The target is the ribonuclease E inhibitor RraB from an unclassified Curtobacterium.

Target sequence: MTAMGKIWEFGRRTSGSAGEALLTAADRASLATVSGAVTTARPWLHFWYCDTERDARAAADRMRESGWGIRRLGRAVGEDGWAVIAVRTVSVIDERTVSDARRFFTDLARHHHGDYDGWEYGVDAPAPSHALRL

Starting minibinder: MEEEVRRELEELLREERERSGLSLERVKEQFRHMARLIRKLGVEYVIEQRREAGNPHIGERLREIVKKYGPKVSREGFRELLVSQLVEVVERAL

Predicted starting complex, target first:
Amino acid sequence: MTAMGKIWEFGRRTSGSAGEALLTAADRASLATVSGAVTTARPWLHFWYCDTERDARAAADRMRESGWGIRRLGRAVGEDGWAVIAVRTVSVIDERTVSDARRFFTDLARHHHGDYDGWEYGVDAPAPSHALRL
Amino acid sequence: MEEEVRRELEELLREERERSGLSLERVKEQFRHMARLIRKLGVEYVIEQRREAGNPHIGERLREIVKKYGPKVSREGFRELLVSQLVEVVERAL
């Protein structure tokens, strides 16, 4: 049972020992448009932001430990903020993998005082413009 | 100049909707995310990312917009202009 000391919306916790409880409506709709030939692995980018270099580097370390590549670690424009863009090159994404990623990056944001701003898939591919962002 | 930039972005949204076949709401979400990326990472990042990603149309149109209107204001001012007009275009799209 989720303890009363947790501040999260109860529905976020109780609908989801399964990662699918974390999918947004946008995630589901975006996934419906990315089905296609799985013969080419494409970059799956995740956008993560925070206020300090220390938190960004710590988050990037955790991302690397979990098997994510770091496409970019650097300052955001126009603010004293930092951006970490994680990447995996994959042939398929689905509800399970999106839910798992959202859980991972959301948990990371909580631990390192960041903000998870969604993902894009296939943006590097020569394929159609149905690359997804969230 | 705001109006002219807005018209260019309205056209881009329309073109992307036609090209992609996505619903209006999906294209609006894409443009909202693009506005956030421009705010956080700059328009040059989005141009380069779209070129690398194999969807050069958006990148090419953004590059043309930057070339045509960017020199008329400061870099920071233009970034803010783009973000505000993208948001407005998304909110007004029918």
């Amino acid at each position: 049972m989720t303890a009363m000391g947790k501040i999260w919306e109860f529905g976020r916790r109780t609908s989801g020992s399964a990662g699918e409880a974390l999918l947004t409506a946008a995630d589901r709709a975006s996934l419906a448009t990315v089905s296609g030939a799985v013969t080419t692995a494409r970059p799956w980018l995740h956008f993560w932001y925070c206020d300090t270099e220390r938190d960004a580097r710590a988050a990037a370390d955790r991302m690397r430990e979990s098997g994510w590549g770091i496409r970019r670690l650097g300052r955001a424009v126009g603010e004293d903020g930092w951006a970490v863009i994680a990447v995996r090159t994959v042939s398929v994404i689905d509800e399970r993998t999106v839910s798992d990623a959202r859980r991972f990056f959301t948990d990371l944001a909580r631990h390192h005082h960041g903000d998870y701003d969604g993902w894009e898939y296939g943006v590097d591919a020569p394929a159609p413009s149905h690359a997804l962002r969230l | 100049m705001e109006e002219e930039v807005r018209r260019e972005l309205e056209e881009l949204l329309r073109e992307e909707r036609e090209r992609s076949g996505l619903s209006l709401e999906r294209v609006k979400e894409q443009f909202r995310h693009m506005a956030r990326l421009i705010r956080k990472l700059g328009v040059e990042y989005v141009i380069e990312q779209r070129r690398e990603a194999g969807n050069p149309h958006i990148g090419e149109r953004l590059r043309e917009i930057v070339k045509k209107y960017g020199p008329k204001v400061s870099r920071e001012g233009f970034r803010e202009l783009l973000v505000s007009q993208l948001v407005e275009v998304v909110e007004r799209a029918l």

All structures and binding effects described here are computed, and none has been tested by experiment.

## Mutant 1: position 39

The starting design is the template, the best design so far. With R to M at position 39, predicted engagement of the target is essentially unchanged. Both side chains, in binder helix 2, only graze target V77, so the lost charge seems to matter little here.

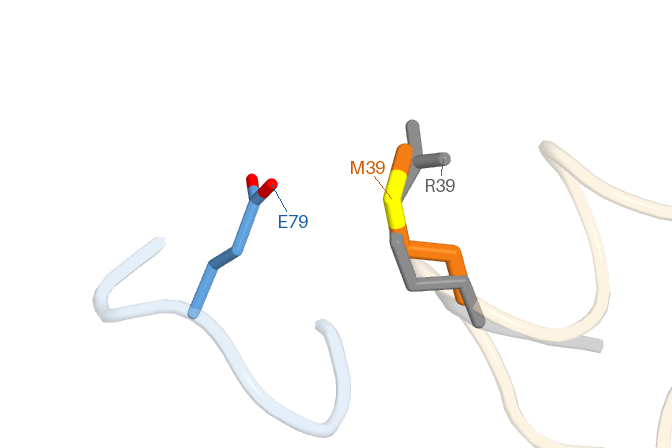
R to M at position 39 near target E79, with the old side chain in gray, the new in orange and target residues in blue. Dashes in these pictures mark polar contacts in a single prediction; a bond that most other predictions lack is treated as absent in the text.

## Mutant 2: positions 26, 31 and 50

From what the model says, R to E at position 26, F to H at 31 and R to F at 50 together likely diminish binding greatly. No reliable complex emerges. In the template, binder R26 rests against target A29, binder F31 has no steady partner, and binder R50 forms a salt bridge with target E120. Phenylalanine cannot replace that bridge, though any of the substitutions could contribute.

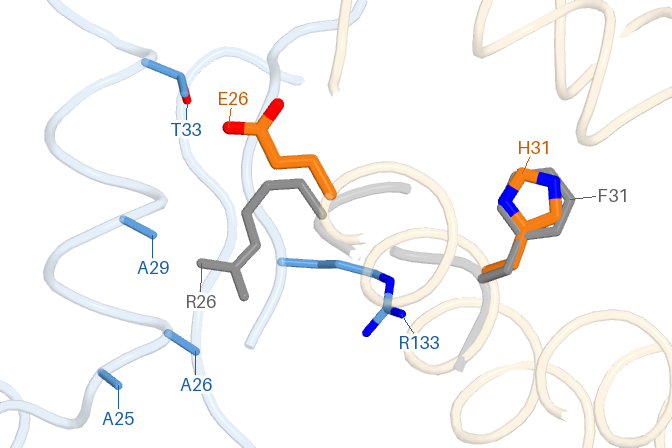
R to E at position 26 and F to H at 31, laid onto the template's pose near target A26, A29 and T33.

## Mutant 3: positions 22, 49 and 52

A mutant with L to V at position 22, Q to F at 49 and E to F at 52 is predicted to bind far less tightly than the template. Its placement is uncertain. It shortens a binder loop residue that lies against target T33, removes binder Q49's hydrogen bond to target E120, and puts a ring beside target R71 and D124. The effects of the three substitutions cannot be separated.

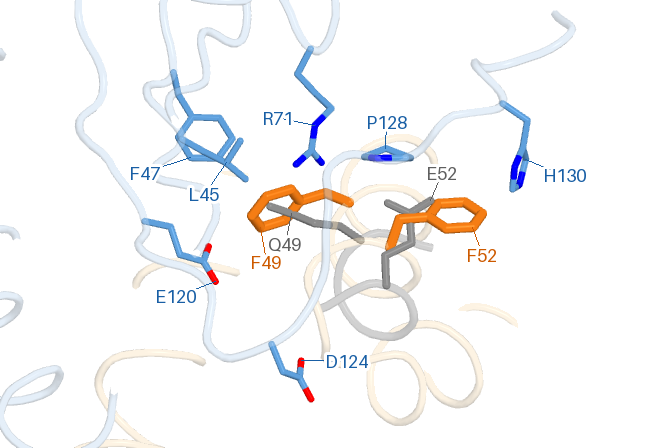
Q to F at position 49 and E to F at 52, with target F47, R71, E120 and D124.

## Mutant 4: positions 16, 34 and 50

Combining E to A at position 16, M to N at 34 and R to V at 50 sharply weakens predicted binding. The model finds no convincing pose. Of the replaced binder residues, only R50 steadily touches the target, at E120 and V123, making it a suspect without proving the case.

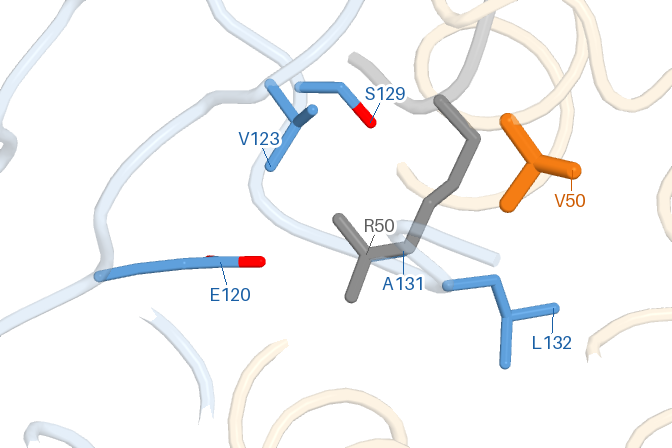
R to V at position 50, with target E120 and V123.

## Mutant 5: position 36

The mutant with R to Q at position 36 should bind less tightly than the template, according to the model. R36, in binder helix 2, forms a salt bridge with target D117. Glutamine is shorter and neutral, which plausibly explains why the complex no longer settles into a dependable pose.

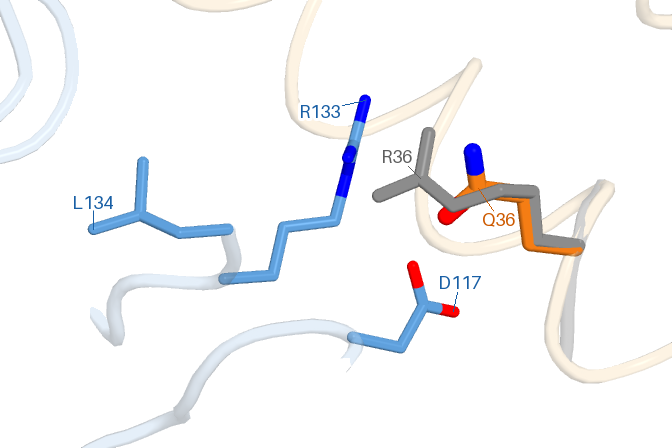
R to Q at position 36, laid onto the template's pose near target D117.

## Mutant 6: position 50

R to L at position 50 is predicted to make a much worse binder. The model cannot place it reliably. Leucine in binder helix 3 could offer a nonpolar surface to target V123 but no charge to target E120. This isolated substitution, consistent with the phenylalanine and valine mutants, suggests that the salt bridge is what counts.

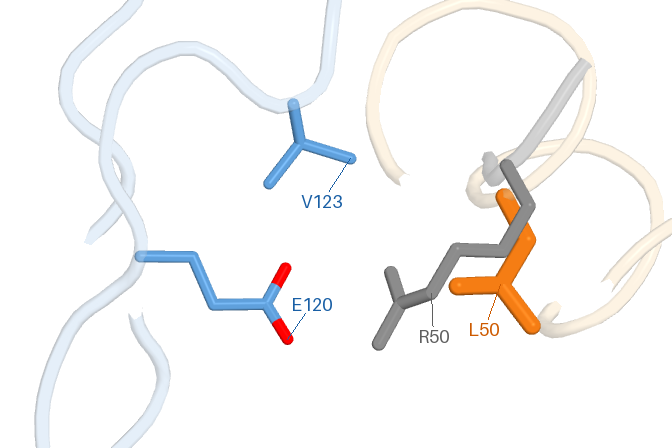
R to L at position 50, laid onto the template's pose near target E120 and V123.

## Mutant 7: position 30

Computed engagement persists at about the same level with Q to N at position 30. Neither amide in binder helix 2 holds a steady contact with the target. The pose shifts and binder Q49 leaves target V123, apparently at little cost.

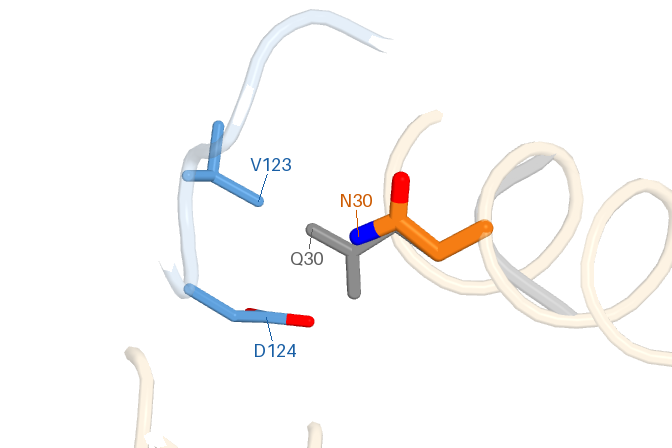
Q to N at position 30, with the template laid onto the new pose near target V123 and D124.

## Mutant 8: position 40

The model indicates that K to P at position 40 likely diminishes binding severely. Binder K40 lies against target Y49 and makes a backbone-to-backbone hydrogen bond with target V77. Proline lacks an amide hydrogen and distorts helices, so it may disrupt both interactions. No credible pose remains.

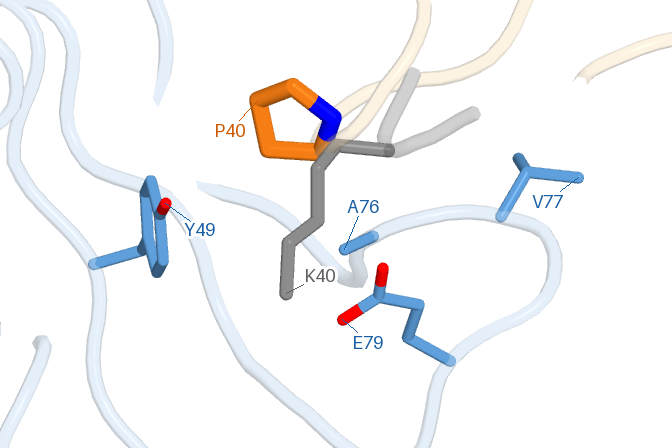
K to P at position 40, with target Y49, A76, V77 and E79.

## Mutant 9: position 55

Taken alone, N to Y at position 55 leaves modelled binding about as tight as the template's. In this binder loop, asparagine only brushes target A125, whereas tyrosine settles against target D124. A ring beside a charged loop residue may simply have little to gain.

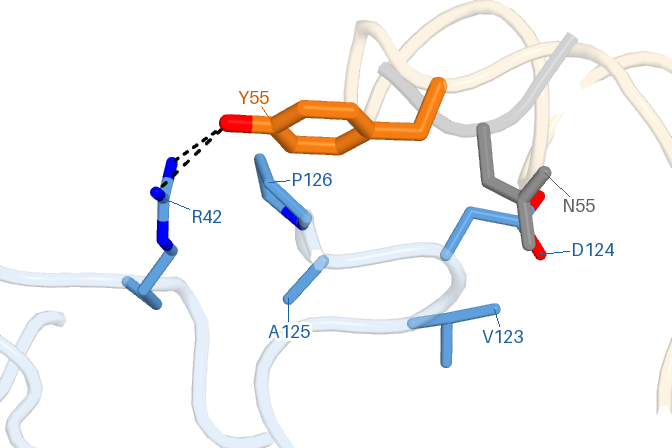
N to Y at position 55, with the template laid onto the new pose near target D124 and A125.

## Mutant 10: position 32

R to N at position 32 leaves predicted binding about the same. Neither residue has a steady target partner, so this helix 2 arginine appears dispensable, unlike binder R36.

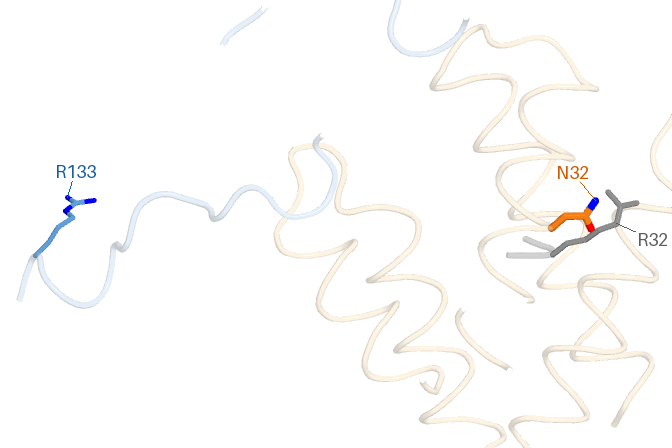
R to N at position 32, with target R133.

## Mutant 11: positions 30, 32 and 41

Q to L at position 30, R to I at 32 and L to A at 41 should, by prediction, give far weaker binding than the template. No pose is well supported. The first two positions tolerate asparagine, while binder L41 covers target Y49. Trimming that leucine is a plausible cause, although the new hydrophobic residues could also matter.

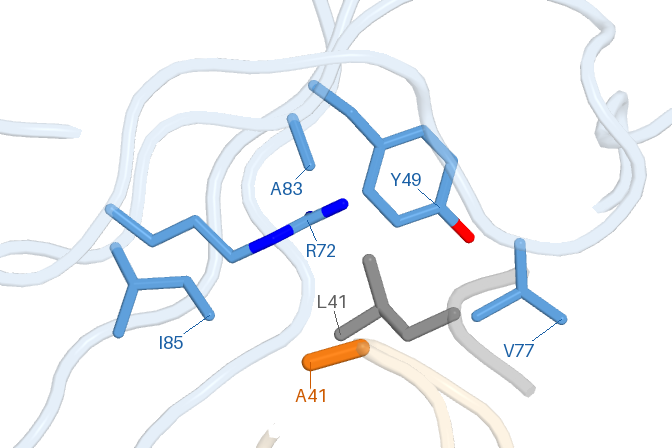
L to A at position 41, with target Y49, V77 and I85.

## Mutant 12: positions 26, 30 and 52

R to Q at position 26, Q to E at 30 and E to R at 52 are expected to make a better binder. Binder Q26 skims target A29, A32 and T33, where arginine leaned on A29, and binder E30 has no steady partner. Binder position 52 trades faint contact with target R71 and D124 for faint contact with A125 and P126. These contacts do not explain the gain, and no single substitution earns the credit. This mutant becomes the template.

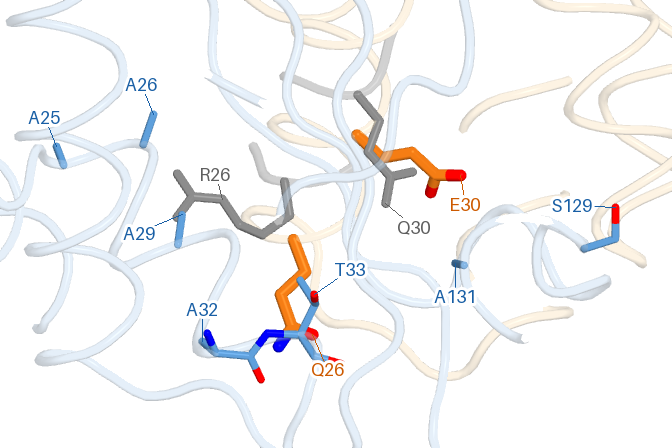
R to Q at position 26 and Q to E at 30, with target A29, A32 and T33.

## Mutant 13: position 29

Predicted engagement wanes with E to F at position 29. The binder's new ring keeps the glutamate's contacts with target A26 and A29 and also reaches target W8. Binder R52 even gains a salt bridge with target D124. The added contacts leave the decline unexplained.

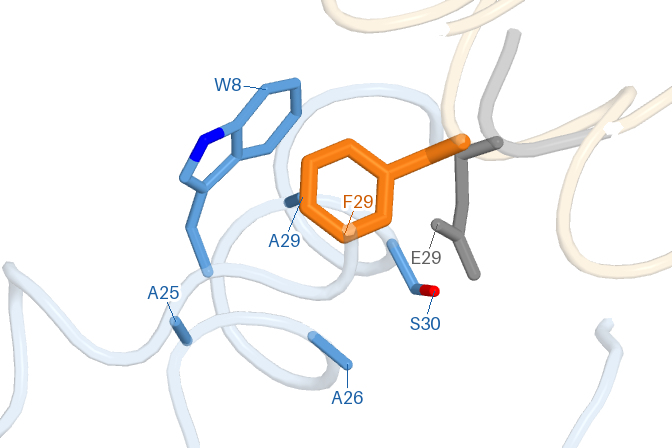
E to F at position 29, with target W8, A26 and A29.

## Mutant 14: position 39

According to the model, R to L at position 39 likely reduces binding greatly. The complex has no trustworthy pose, although binder R39 hardly touches target V77. Methionine, also uncharged, is tolerated in the starting design, so charge loss alone is a poor explanation. Leucine's branching or the changed template may be responsible.

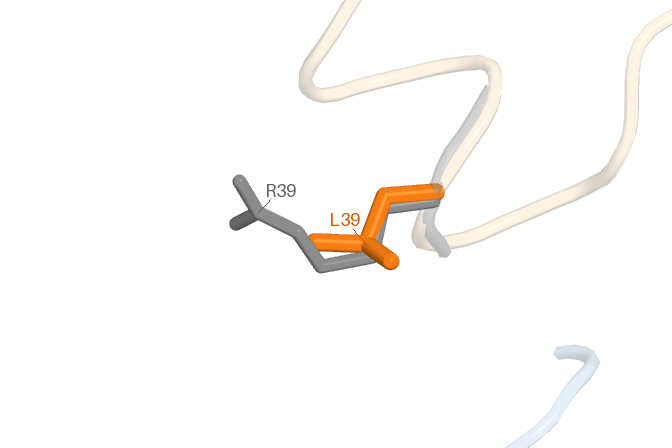
R to L at position 39, laid onto the template's pose, with no target residue close enough to draw.

## Mutant 15: position 45

The mutant with Y to F at position 45 is predicted to bind more tightly than the template. In helix 3, the template's tyrosine contacts target I85, while phenylalanine reaches both I85 and F47. Dropping the hydroxyl plausibly suits this nonpolar patch on the target's strands. As the pose shifts, binder A53 gains a backbone hydrogen bond with target V123, and binder R52 pairs with target D124 despite nearing the like-charged target R71. This mutant is the new template.

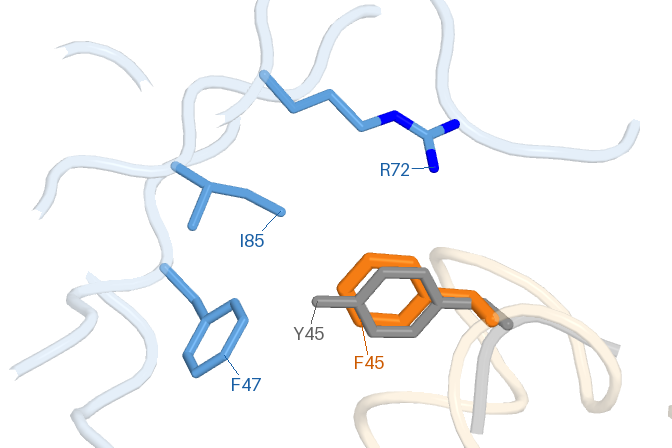
Y to F at position 45, with target F47, R72 and I85.

## Mutant 16: position 79

R to H at position 79 weakens computed binding. Arginine in binder helix 5 lies against target V77, which the shorter histidine scarcely reaches, suggesting that length matters. Binder Q49 gains a hydrogen bond to target R71, but binder A53 loses its backbone bond to target V123.

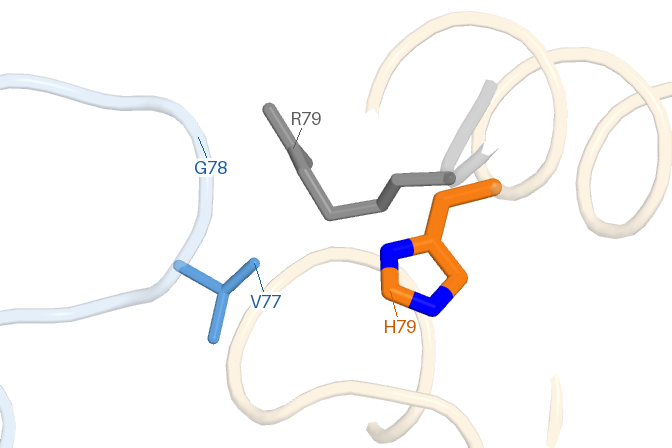
R to H at position 79, with target V77 and G78.

## Mutant 17: positions 33, 36 and 51

H to R at position 33, R to H at 36 and R to V at 51 are expected to loosen binding substantially. Binder position 33 stays against target F47 and turns its hydrogen bond with target E120 into a salt bridge. Position 36 does the reverse with target D117, and position 51 has no steady contact either way. Binder K40 gains a bridge to target E79, but binder Q26, E29 and L41 lose packing contacts. Losing the D117 bridge echoes mutant 5, though it is not isolated here.

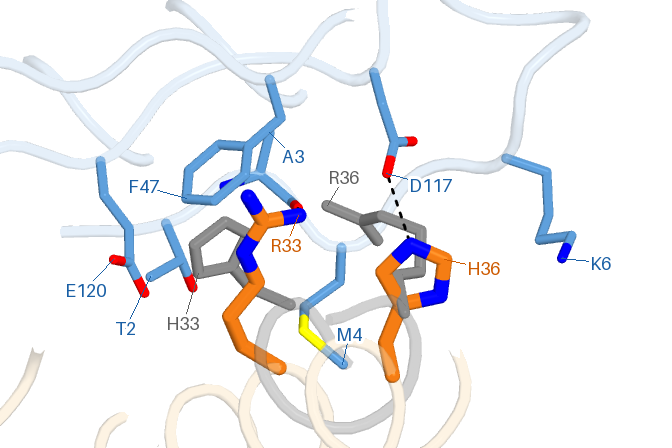
H to R at position 33 and R to H at 36, with target F47, D117 and E120.

## Mutant 18: positions 22, 52 and 56

L to Q at position 22, R to F at 52 and P to D at 56 are predicted to yield a worse binder. Binder Q22 still touches target T33, and binder position 56 remains without a steady partner. Binder F52 meets target P126 and S129, giving up arginine's salt bridge with target D124. That loss may contribute, as may the disappearance of binder A53's backbone bond to target V123.

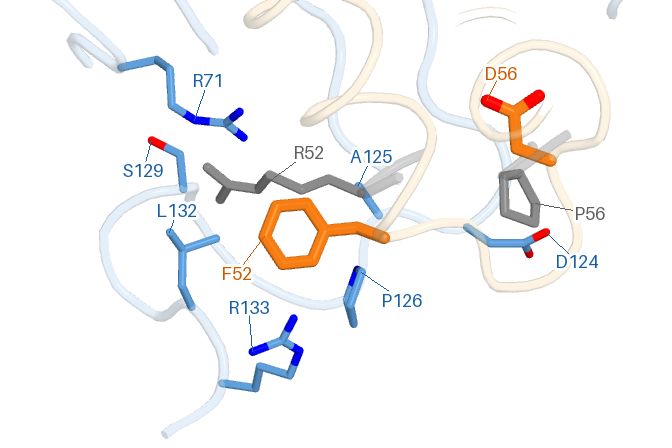
R to F at position 52 and P to D at 56, with target D124, P126 and S129.

## Mutant 19: position 34

Modelled engagement intensifies with M to N at position 34. Neither side chain in binder helix 2 steadily touches the target, so the effect is presumably indirect. In the shifted pose, binder K40 gains a salt bridge with target E79, while binder A53 loses its backbone bond to target V123. The same substitution appears in mutant 4, which strengthens the suspicion against valine at position 50 there. This mutant becomes the template.

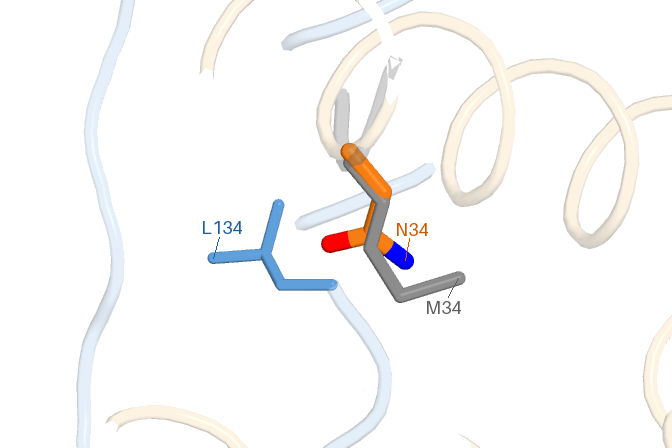
M to N at position 34, with target L134.

## What the target favors

Mutant 19 is the best design overall, with far better predicted binding than the start. It carries R to Q at position 26, Q to E at 30, M to N at 34, Y to F at 45 and E to R at 52.

Final sequence: MEEEVRRELEELLREERERSGLSLEQVKEEFRHNARLIRKLGVEFVIEQRRRAGNPHIGERLREIVKKYGPKVSREGFRELLVSQLVEVVERAL

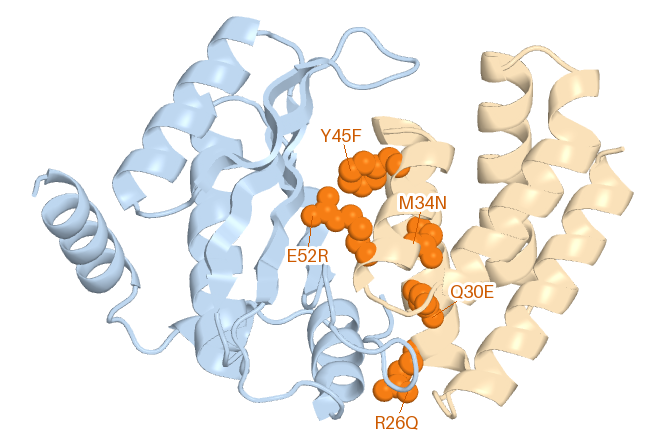
The final complex, with the target in pale blue, the binder in pale orange and the side chains that differ from the start as orange spheres.

The predictions favor a nonpolar center, with binder L37, L41 and F45 covering the patch formed by target F47, Y49 and I85. Phenylalanine is preferred to tyrosine at position 45.

Around that center, they favor long, positive side chains facing the target's acids. The evidence is clearest for binder R50 with target E120 and binder R36 with target D117. In the final model, binder R52 also pairs with target D124, binder R39 and K40 pair with target E79, and binder H33 and Q49 hydrogen-bond to target E120. Target V77 receives a backbone bond from binder K40 and side-chain contact from binder R79. Away from direct contact, binder position 34 does better with asparagine than methionine.

The predictions argue against hydrophobic residues at binder position 50, glutamine at 36, proline at 40, leucine at 39, histidine at 79 and phenylalanine at 29. Extra contact alone, as at positions 29 and 55, brings no predicted gain.